The target is a four-helix bundle copper-binding protein from a Chitinophagaceae bacterium, possibly one domain of a longer chain.

Target sequence: MNGYHQYRLAIDACLKCASLCNYCASSCTKEPDAARYADCVQHTMECAVICYATAELMSLRSKHIREVAKFCARICDMCAEHCSQFDAEHCQECAVACTKCAEACEVL

The binder is a nanobody, numbered sequentially along its chain rather than by an antibody scheme.

Starting design: QVQLVESGGGLVQPGRSLRLSCAASGYLVHRLLMAWYRQAPGKQRELVASITSSGITNYADSVKGRFTISRDNGKNTVYLQMNSLKPEDTAVYYCNVKPLNYWGQGTQVTVSS

The site is a helical surface where acidic D77, E81, E103 and E106 lie alongside S84, Q85, Q92, A95, V96, T99, K100 and A102. Every structure and verdict here comes from computation, not from measured affinity. Each round mutates the working design, the best binder so far, and mutations are kept only when they improve it.

## Round 1

Problem: Binder L33 (CDR1) grazes target S84 and Q85, and P99 (CDR3) packs on target A95 and V96. Is binding predicted to improve with L33->D/P99->T?

Solution: No, it is predicted to be far worse, with no reliable pose. An added carboxylate near an acidic surface and the loss of proline's rigidity are both plausible causes.

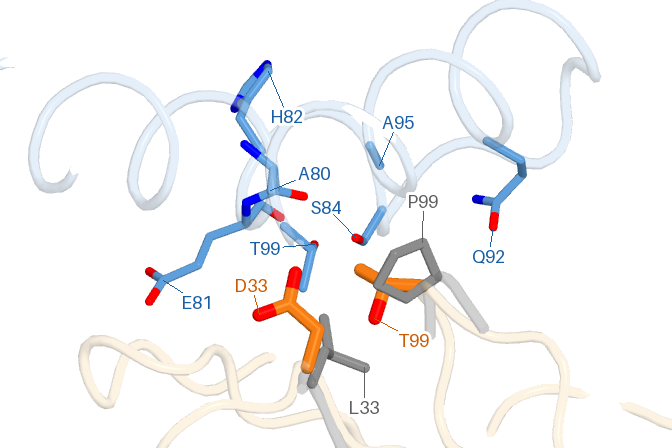
L33->D/P99->T near target E81, S84 and A95, with old side chains gray, new ones orange and target residues blue. These views use one predicted model apiece and draw its polar contacts as dashes; the discussion ignores those that don't recur across predictions.

## Round 2

Problem: Binder H30 (CDR1) hydrogen-bonds to target E103, and I56 (CDR2) brushes target E81. Would you expect H30->Y/I56->V to help engagement?

Solution: No, it should hinder it severely. The model cannot place the binder confidently. Tyrosine may fit poorly where histidine sat, though valine could also contribute.

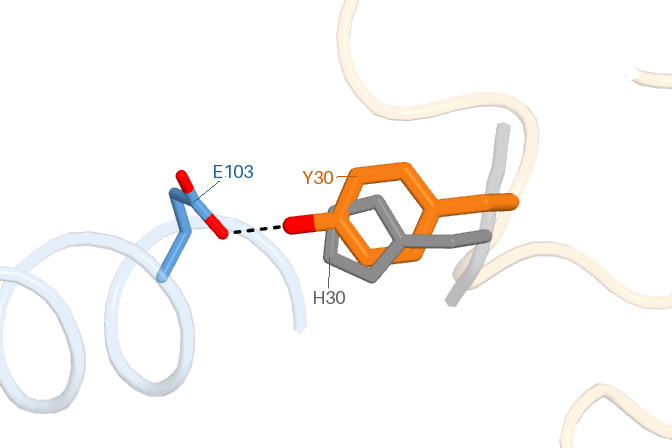
H30->Y beside target E103.

## Round 3

Problem: Binder S54 (CDR2) hydrogen-bonds to target E81, and K98 (CDR3) lightly touches target S84 and Q92. Does S54->G/K98->S make a better predicted binder?

Solution: No, a much worse one in the model, without a settled pose. Losing a hydroxyl and a positive charge probably suits this acidic site poorly.

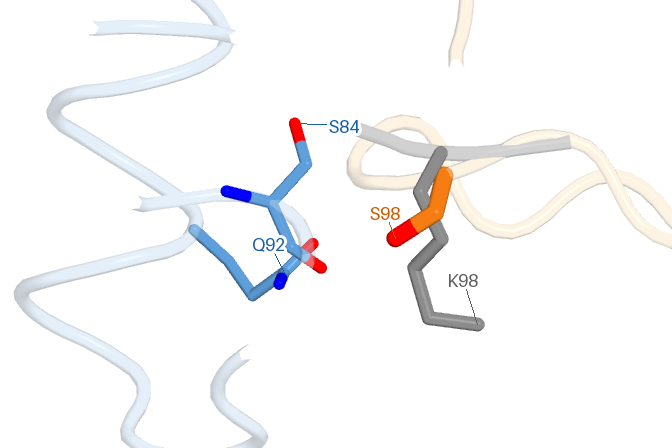
K98->S near target S84 and Q92.

## Round 4

Problem: Binder S53 (CDR2) hydrogen-bonds to target E81, and L100 (CDR3) packs on target V96. What is the expected effect of S53->P/L100->F?

Solution: It is expected to enhance binding, and both mutations enter the working design. P53 packs on target E81 instead of hydrogen-bonding, while F100 covers target V96 and T99. In CDR1, Y27 now engages target E103, R31 adds packing on target D77, and L28 loses its contacts. A stiffer CDR2, a broader nonpolar side chain, or both may explain the gain.

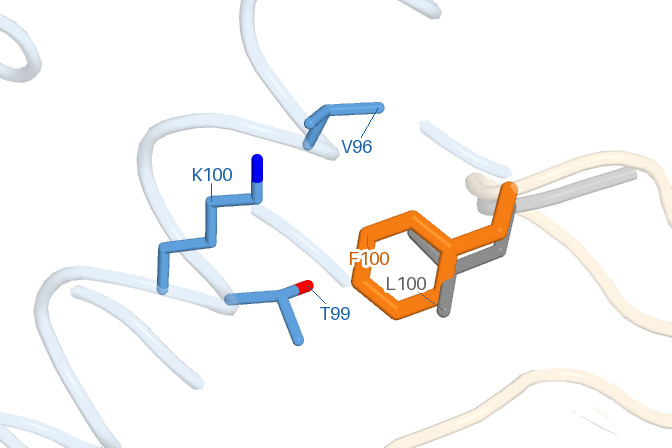
L100->F beside target V96, T99 and K100.

## Round 5

Problem: Binder R31 forms salt bridges with target D77 and E106, and its CDR1 neighbor L32 skims target T99. Is binding predicted to improve with R31->E/L32->W?

Solution: No, the prediction is far worse, and no dependable pose emerges. Glutamate probably turns attraction into repulsion, and tryptophan may add crowding.

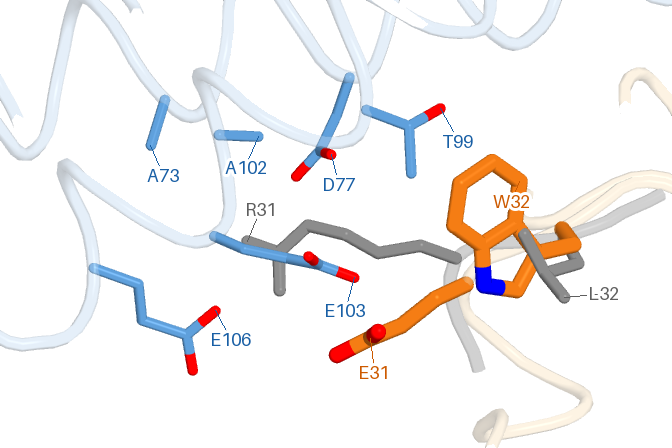
R31->E/L32->W near target D77, T99, E103 and E106.

## Round 6

Problem: Binder H30 now only grazes target E106, and P53 packs on target E81. Would you expect H30->R/P53->K to help engagement?

Solution: No, it should hinder it greatly. Yet R30 forms a salt bridge with target E106, and K53 packs on target D77 and E81. These contacts do not explain the drop, though proline's hold on the loop may be missed.

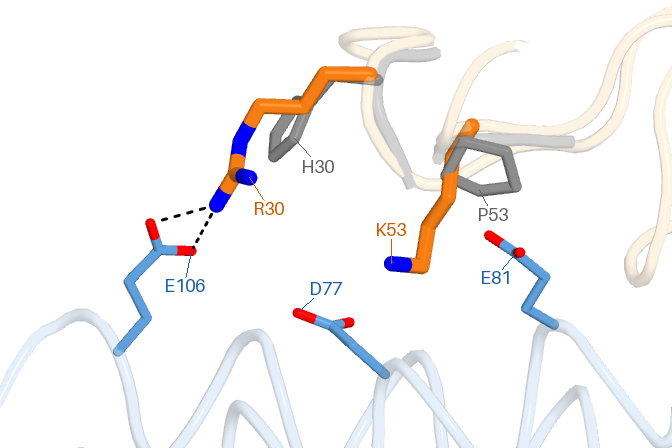
H30->R/P53->K near target D77, E81 and E106.

## Round 7

Problem: Binder Y27 packs on and hydrogen-bonds to target E103. R31, besides its salt bridges, packs on target D77, T99, A102 and E103. Does Y27->H/R31->K make a better predicted binder?

Solution: No, it is predicted to be about the same, so the working design stands. H27 keeps the hydrogen bond and K31 the salt bridges. Both pack less, while F100 reaches target K100. Preserving the positive charge probably makes the exchange tolerable.

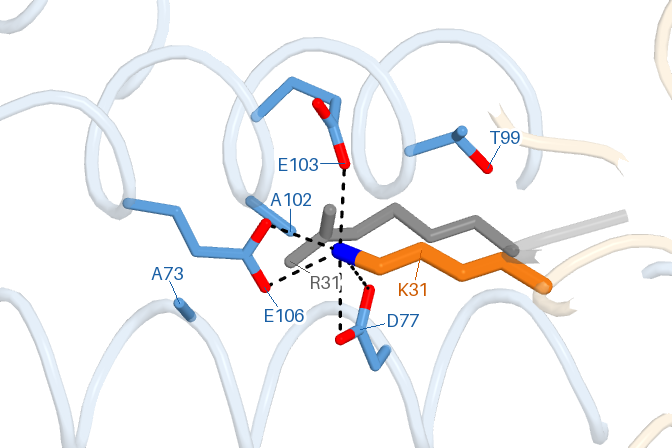
R31->K near target D77, E103 and E106.

## Round 8

Problem: Binder R31 pairs with target D77 and E106, and L33 now packs on target S84 and Q85. What is the expected effect of R31->E/L33->F?

Solution: It is expected to diminish binding sharply, leaving the pose uncertain. Charge reversal is again the likely cause, so little can be concluded about phenylalanine.

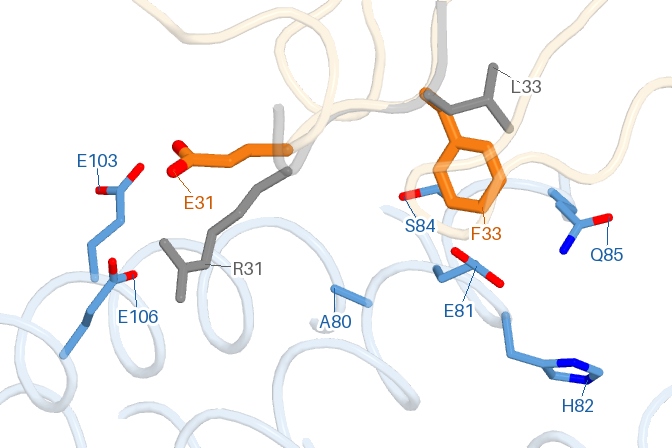
R31->E/L33->F near target S84, Q85, E103 and E106.

## Round 9

Problem: Binder R31 bridges target D77 and E106, while S54 hydrogen-bonds to target E81 through backbone and side chain. Is binding predicted to improve with R31->K/S54->N?

Solution: No, it is modelled as far worse, with no convincing pose. Lysine was tolerated in round 7, which casts suspicion on asparagine, perhaps unable to match serine's compact hydrogen bonding.

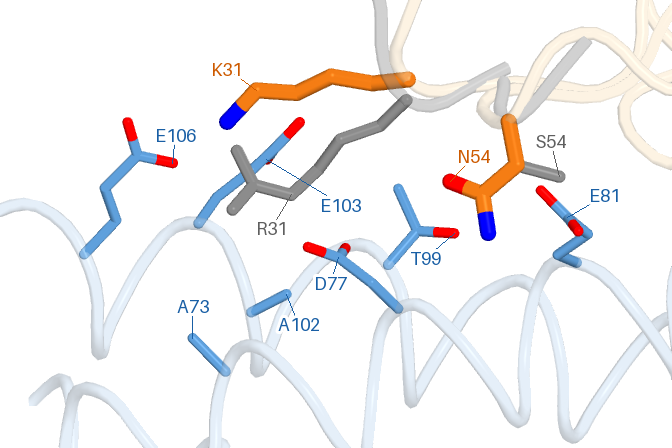
R31->K/S54->N near target D77, E81 and E106.

## Round 10

Problem: Binder Y27 packs on and hydrogen-bonds to target E103, while L28 has no steady target contact. Would you expect Y27->N/L28->F to help engagement?

Solution: Yes, it should help, and both mutations join the working design. N27 makes no lasting contact, but F28 packs on target T99, K100 and E103. R31 trades packing on target D77 and E103 for a salt bridge with E103, and F100 reaches target K100. The new ring plausibly covers the nonpolar parts of these side chains, although either mutation may drive the rearrangement.

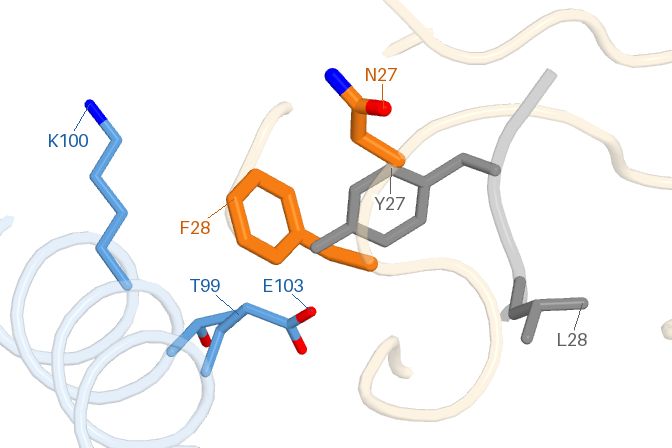
Y27->N/L28->F beside target T99, K100 and E103.

## Round 11

Problem: Binder F28 rests on target T99, K100 and E103, and S54 hydrogen-bonds to target E81. Does F28->Y/S54->E make a better predicted binder?

Solution: No, a far worse one by prediction, and the model finds no firm placement. E54 would probably repel target E81; the effect of tyrosine's hydroxyl cannot be separated out.

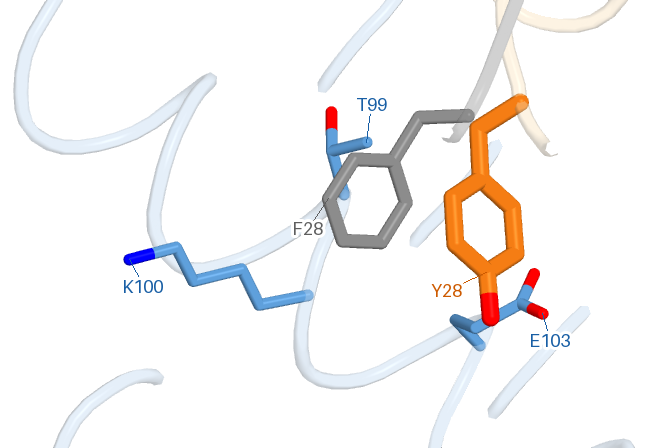
F28->Y beside target T99, K100 and E103.

## Round 12

Problem: Binder R31 pairs with target D77, E103 and E106, and F100 packs on target V96, T99 and K100. What is the expected effect of R31->V/F100->Q?

Solution: It is expected to diminish binding greatly, with no trustworthy pose. Valine cannot form salt bridges, and glutamine is probably a poor substitute for a nonpolar ring.

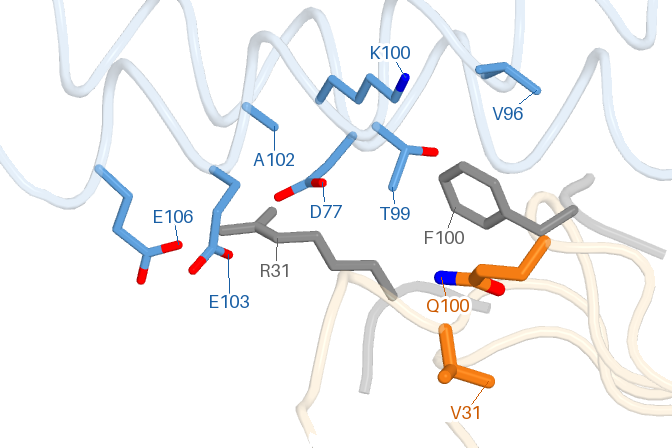
R31->V/F100->Q near target D77, V96, K100 and E106.

## Round 13

Problem: Binder P53 packs on target E81, and S54 hydrogen-bonds to it. Is binding predicted to improve with P53->H/S54->E?

Solution: No, it is predicted to be much worse. H53 packs on target D77 and E81, but E54 puts a negative charge against E81 and the hydrogen bonds disappear. Binder L33 and T52 also lose their packing on target Q85. Repulsion likely contributes.

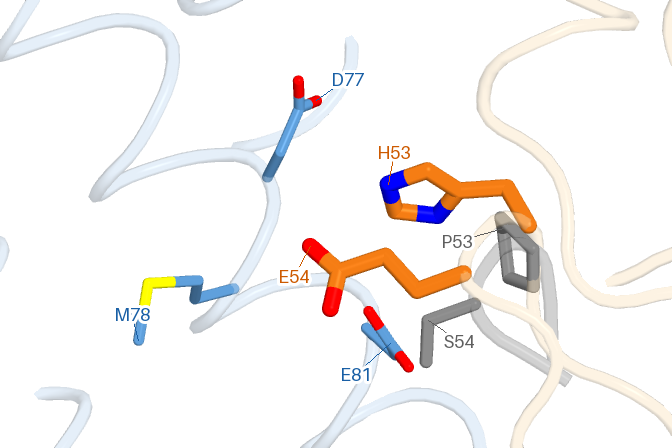
P53->H/S54->E near target D77, M78 and E81.

## Round 14

Problem: Binder R31 pairs with target D77, E103 and E106, and P99 sits on target A95 and V96. Would you expect R31->W/P99->V to help engagement?

Solution: No, it should hinder it badly, and the pose becomes unreliable. Tryptophan offers bulk without charge, and valine may not preserve the shape of CDR3.

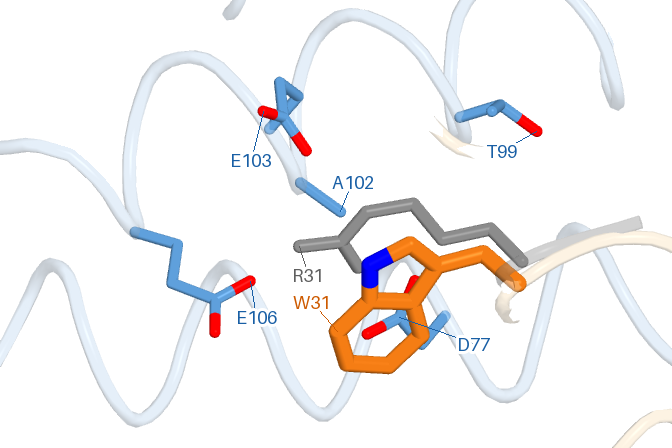
R31->W near target D77, E103 and E106.

## Round 15

Problem: Binder T52 (CDR2) hydrogen-bonds to target E81 and packs on E81 and Q85, while P99 lies against target A95 and V96. Does T52->H/P99->Y make a better predicted binder?

Solution: No, the model makes it far worse and cannot settle on a pose. Both replacements are larger and may crowd close-fitting positions.

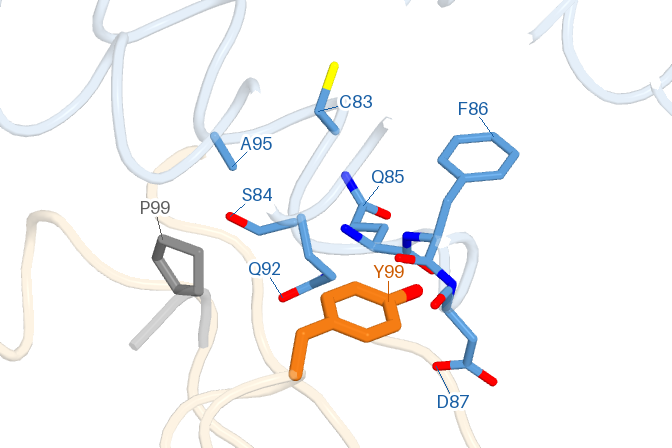
P99->Y near target S84, Q92 and A95.

## Round 16

Problem: Binder T52 hydrogen-bonds to target E81 and packs on Q85, and I56 brushes both. What is the expected effect of T52->H/I56->S?

Solution: It is expected to diminish binding sharply. H52 packs on target E81 without a hydrogen bond, and S56 only grazes it. Binder L33 no longer packs on target S84 and Q85, nor P53 on target E81, suggesting that histidine's bulk may displace its neighbors.

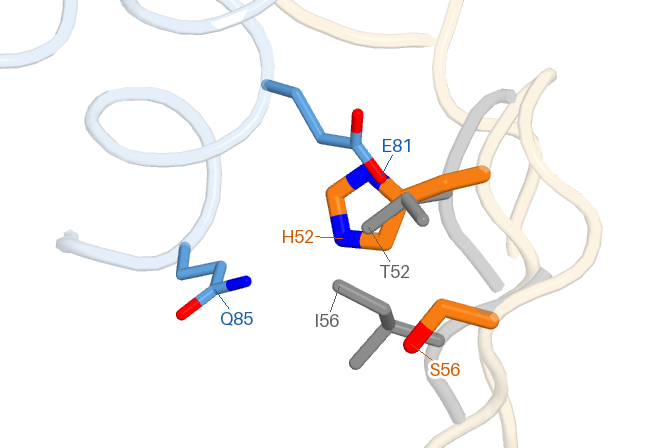
T52->H/I56->S near target E81 and Q85.

## Round 17

Problem: Binder L32 skims target T99, and S54 hydrogen-bonds to target E81. Is binding predicted to improve with L32->F/S54->Y?

Solution: No, it is computed to be far worse, with no secure pose. Tyrosine's hydroxyl probably reaches too far to replace serine's, and F32 may also be too bulky.

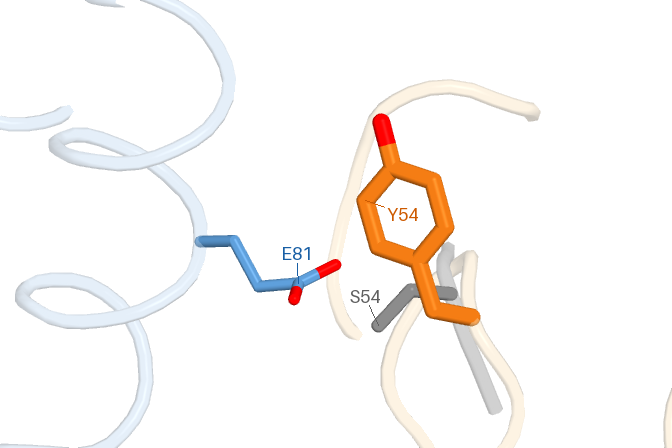
S54->Y beside target E81.

## Round 18

Problem: Binder P99 and F100 together cover target A95, V96, T99 and K100. Would you expect P99->N/F100->L to help engagement?

Solution: No, it should hinder it severely, and placement becomes uncertain. The starting design docks with leucine at 100, so polar asparagine is the likelier disruption, although reverting the ring may cost something too.

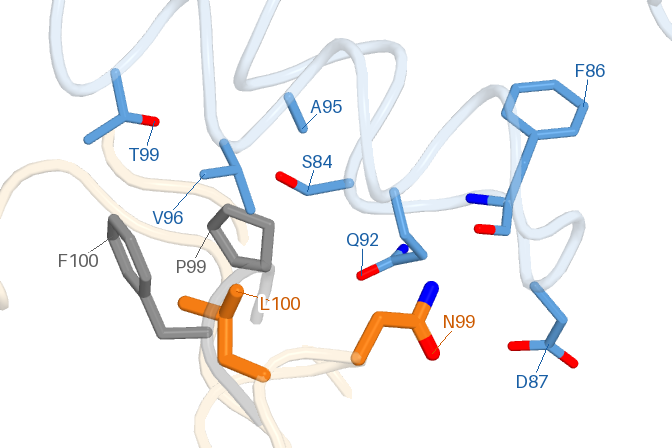
P99->N/F100->L near target A95, V96 and T99.

## Round 19

Problem: Binder R31 pairs with target D77, E103 and E106, and I56 lightly touches target E81 and Q85. Does R31->P/I56->L make a better predicted binder?

Solution: No, a much worse one by prediction, lacking a reliable pose. Proline removes the charge and may distort CDR1, probably outweighing the conservative change at 56.

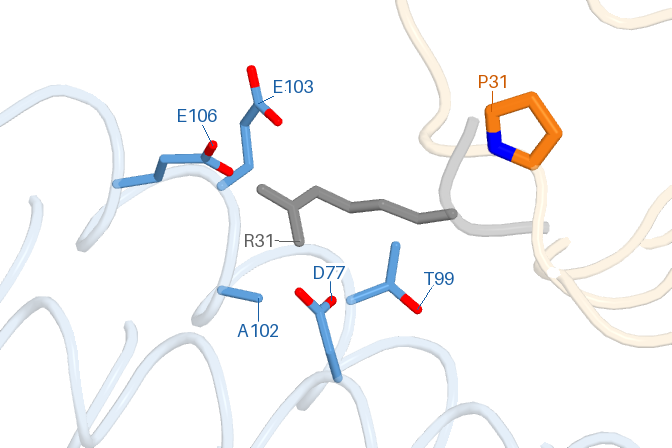
R31->P near target D77, E103 and E106.

## The final design

The best design overall comes from round 10 and carries Y27->N/L28->F/S53->P/L100->F. It is predicted to bind far better than the start, with a confidently modelled interface.

Final sequence: QVQLVESGGGLVQPGRSLRLSCAASGNFVHRLLMAWYRQAPGKQRELVASITPSGITNYADSVKGRFTISRDNGKNTVYLQMNSLKPEDTAVYYCNVKPFNYWGQGTQVTVSS

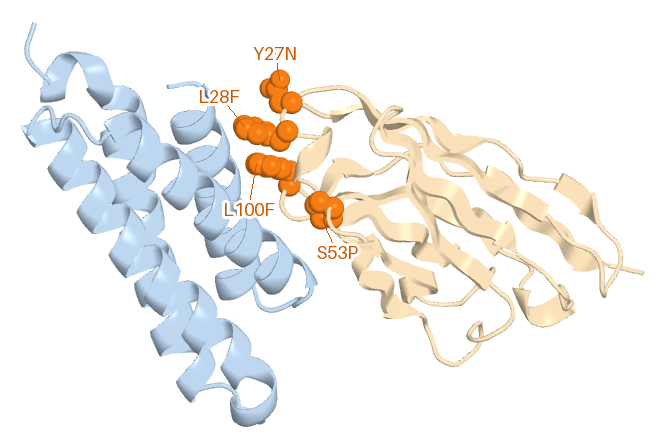
The final complex, with the target pale blue, the binder pale orange and side chains that differ from the start as orange spheres.

## What the target wants

Because mutations come in pairs, the preferences of single positions are inferences. The predictions favor a positive side chain at binder position 31, facing target D77, E103 and E106. Arginine serves throughout, and lysine is tolerated in one pairing. Around target E81, they favor small hydroxyl-bearing residues, binder T52 and S54, with proline between them.

Elsewhere they favor nonpolar packing: binder F28 on target T99, K100 and E103, L33 on target S84 and Q85, P99 on target A95 and V96, and F100 on target V96, T99 and K100.

They disfavor acidic residues at binder positions 31, 33 and 54, uncharged residues at 31, extra bulk at 32, 52 and 54, and every tested replacement of P99. Nor is added positive charge enough in itself: the variant with R30 and K53 gains a salt bridge yet is predicted to bind far worse.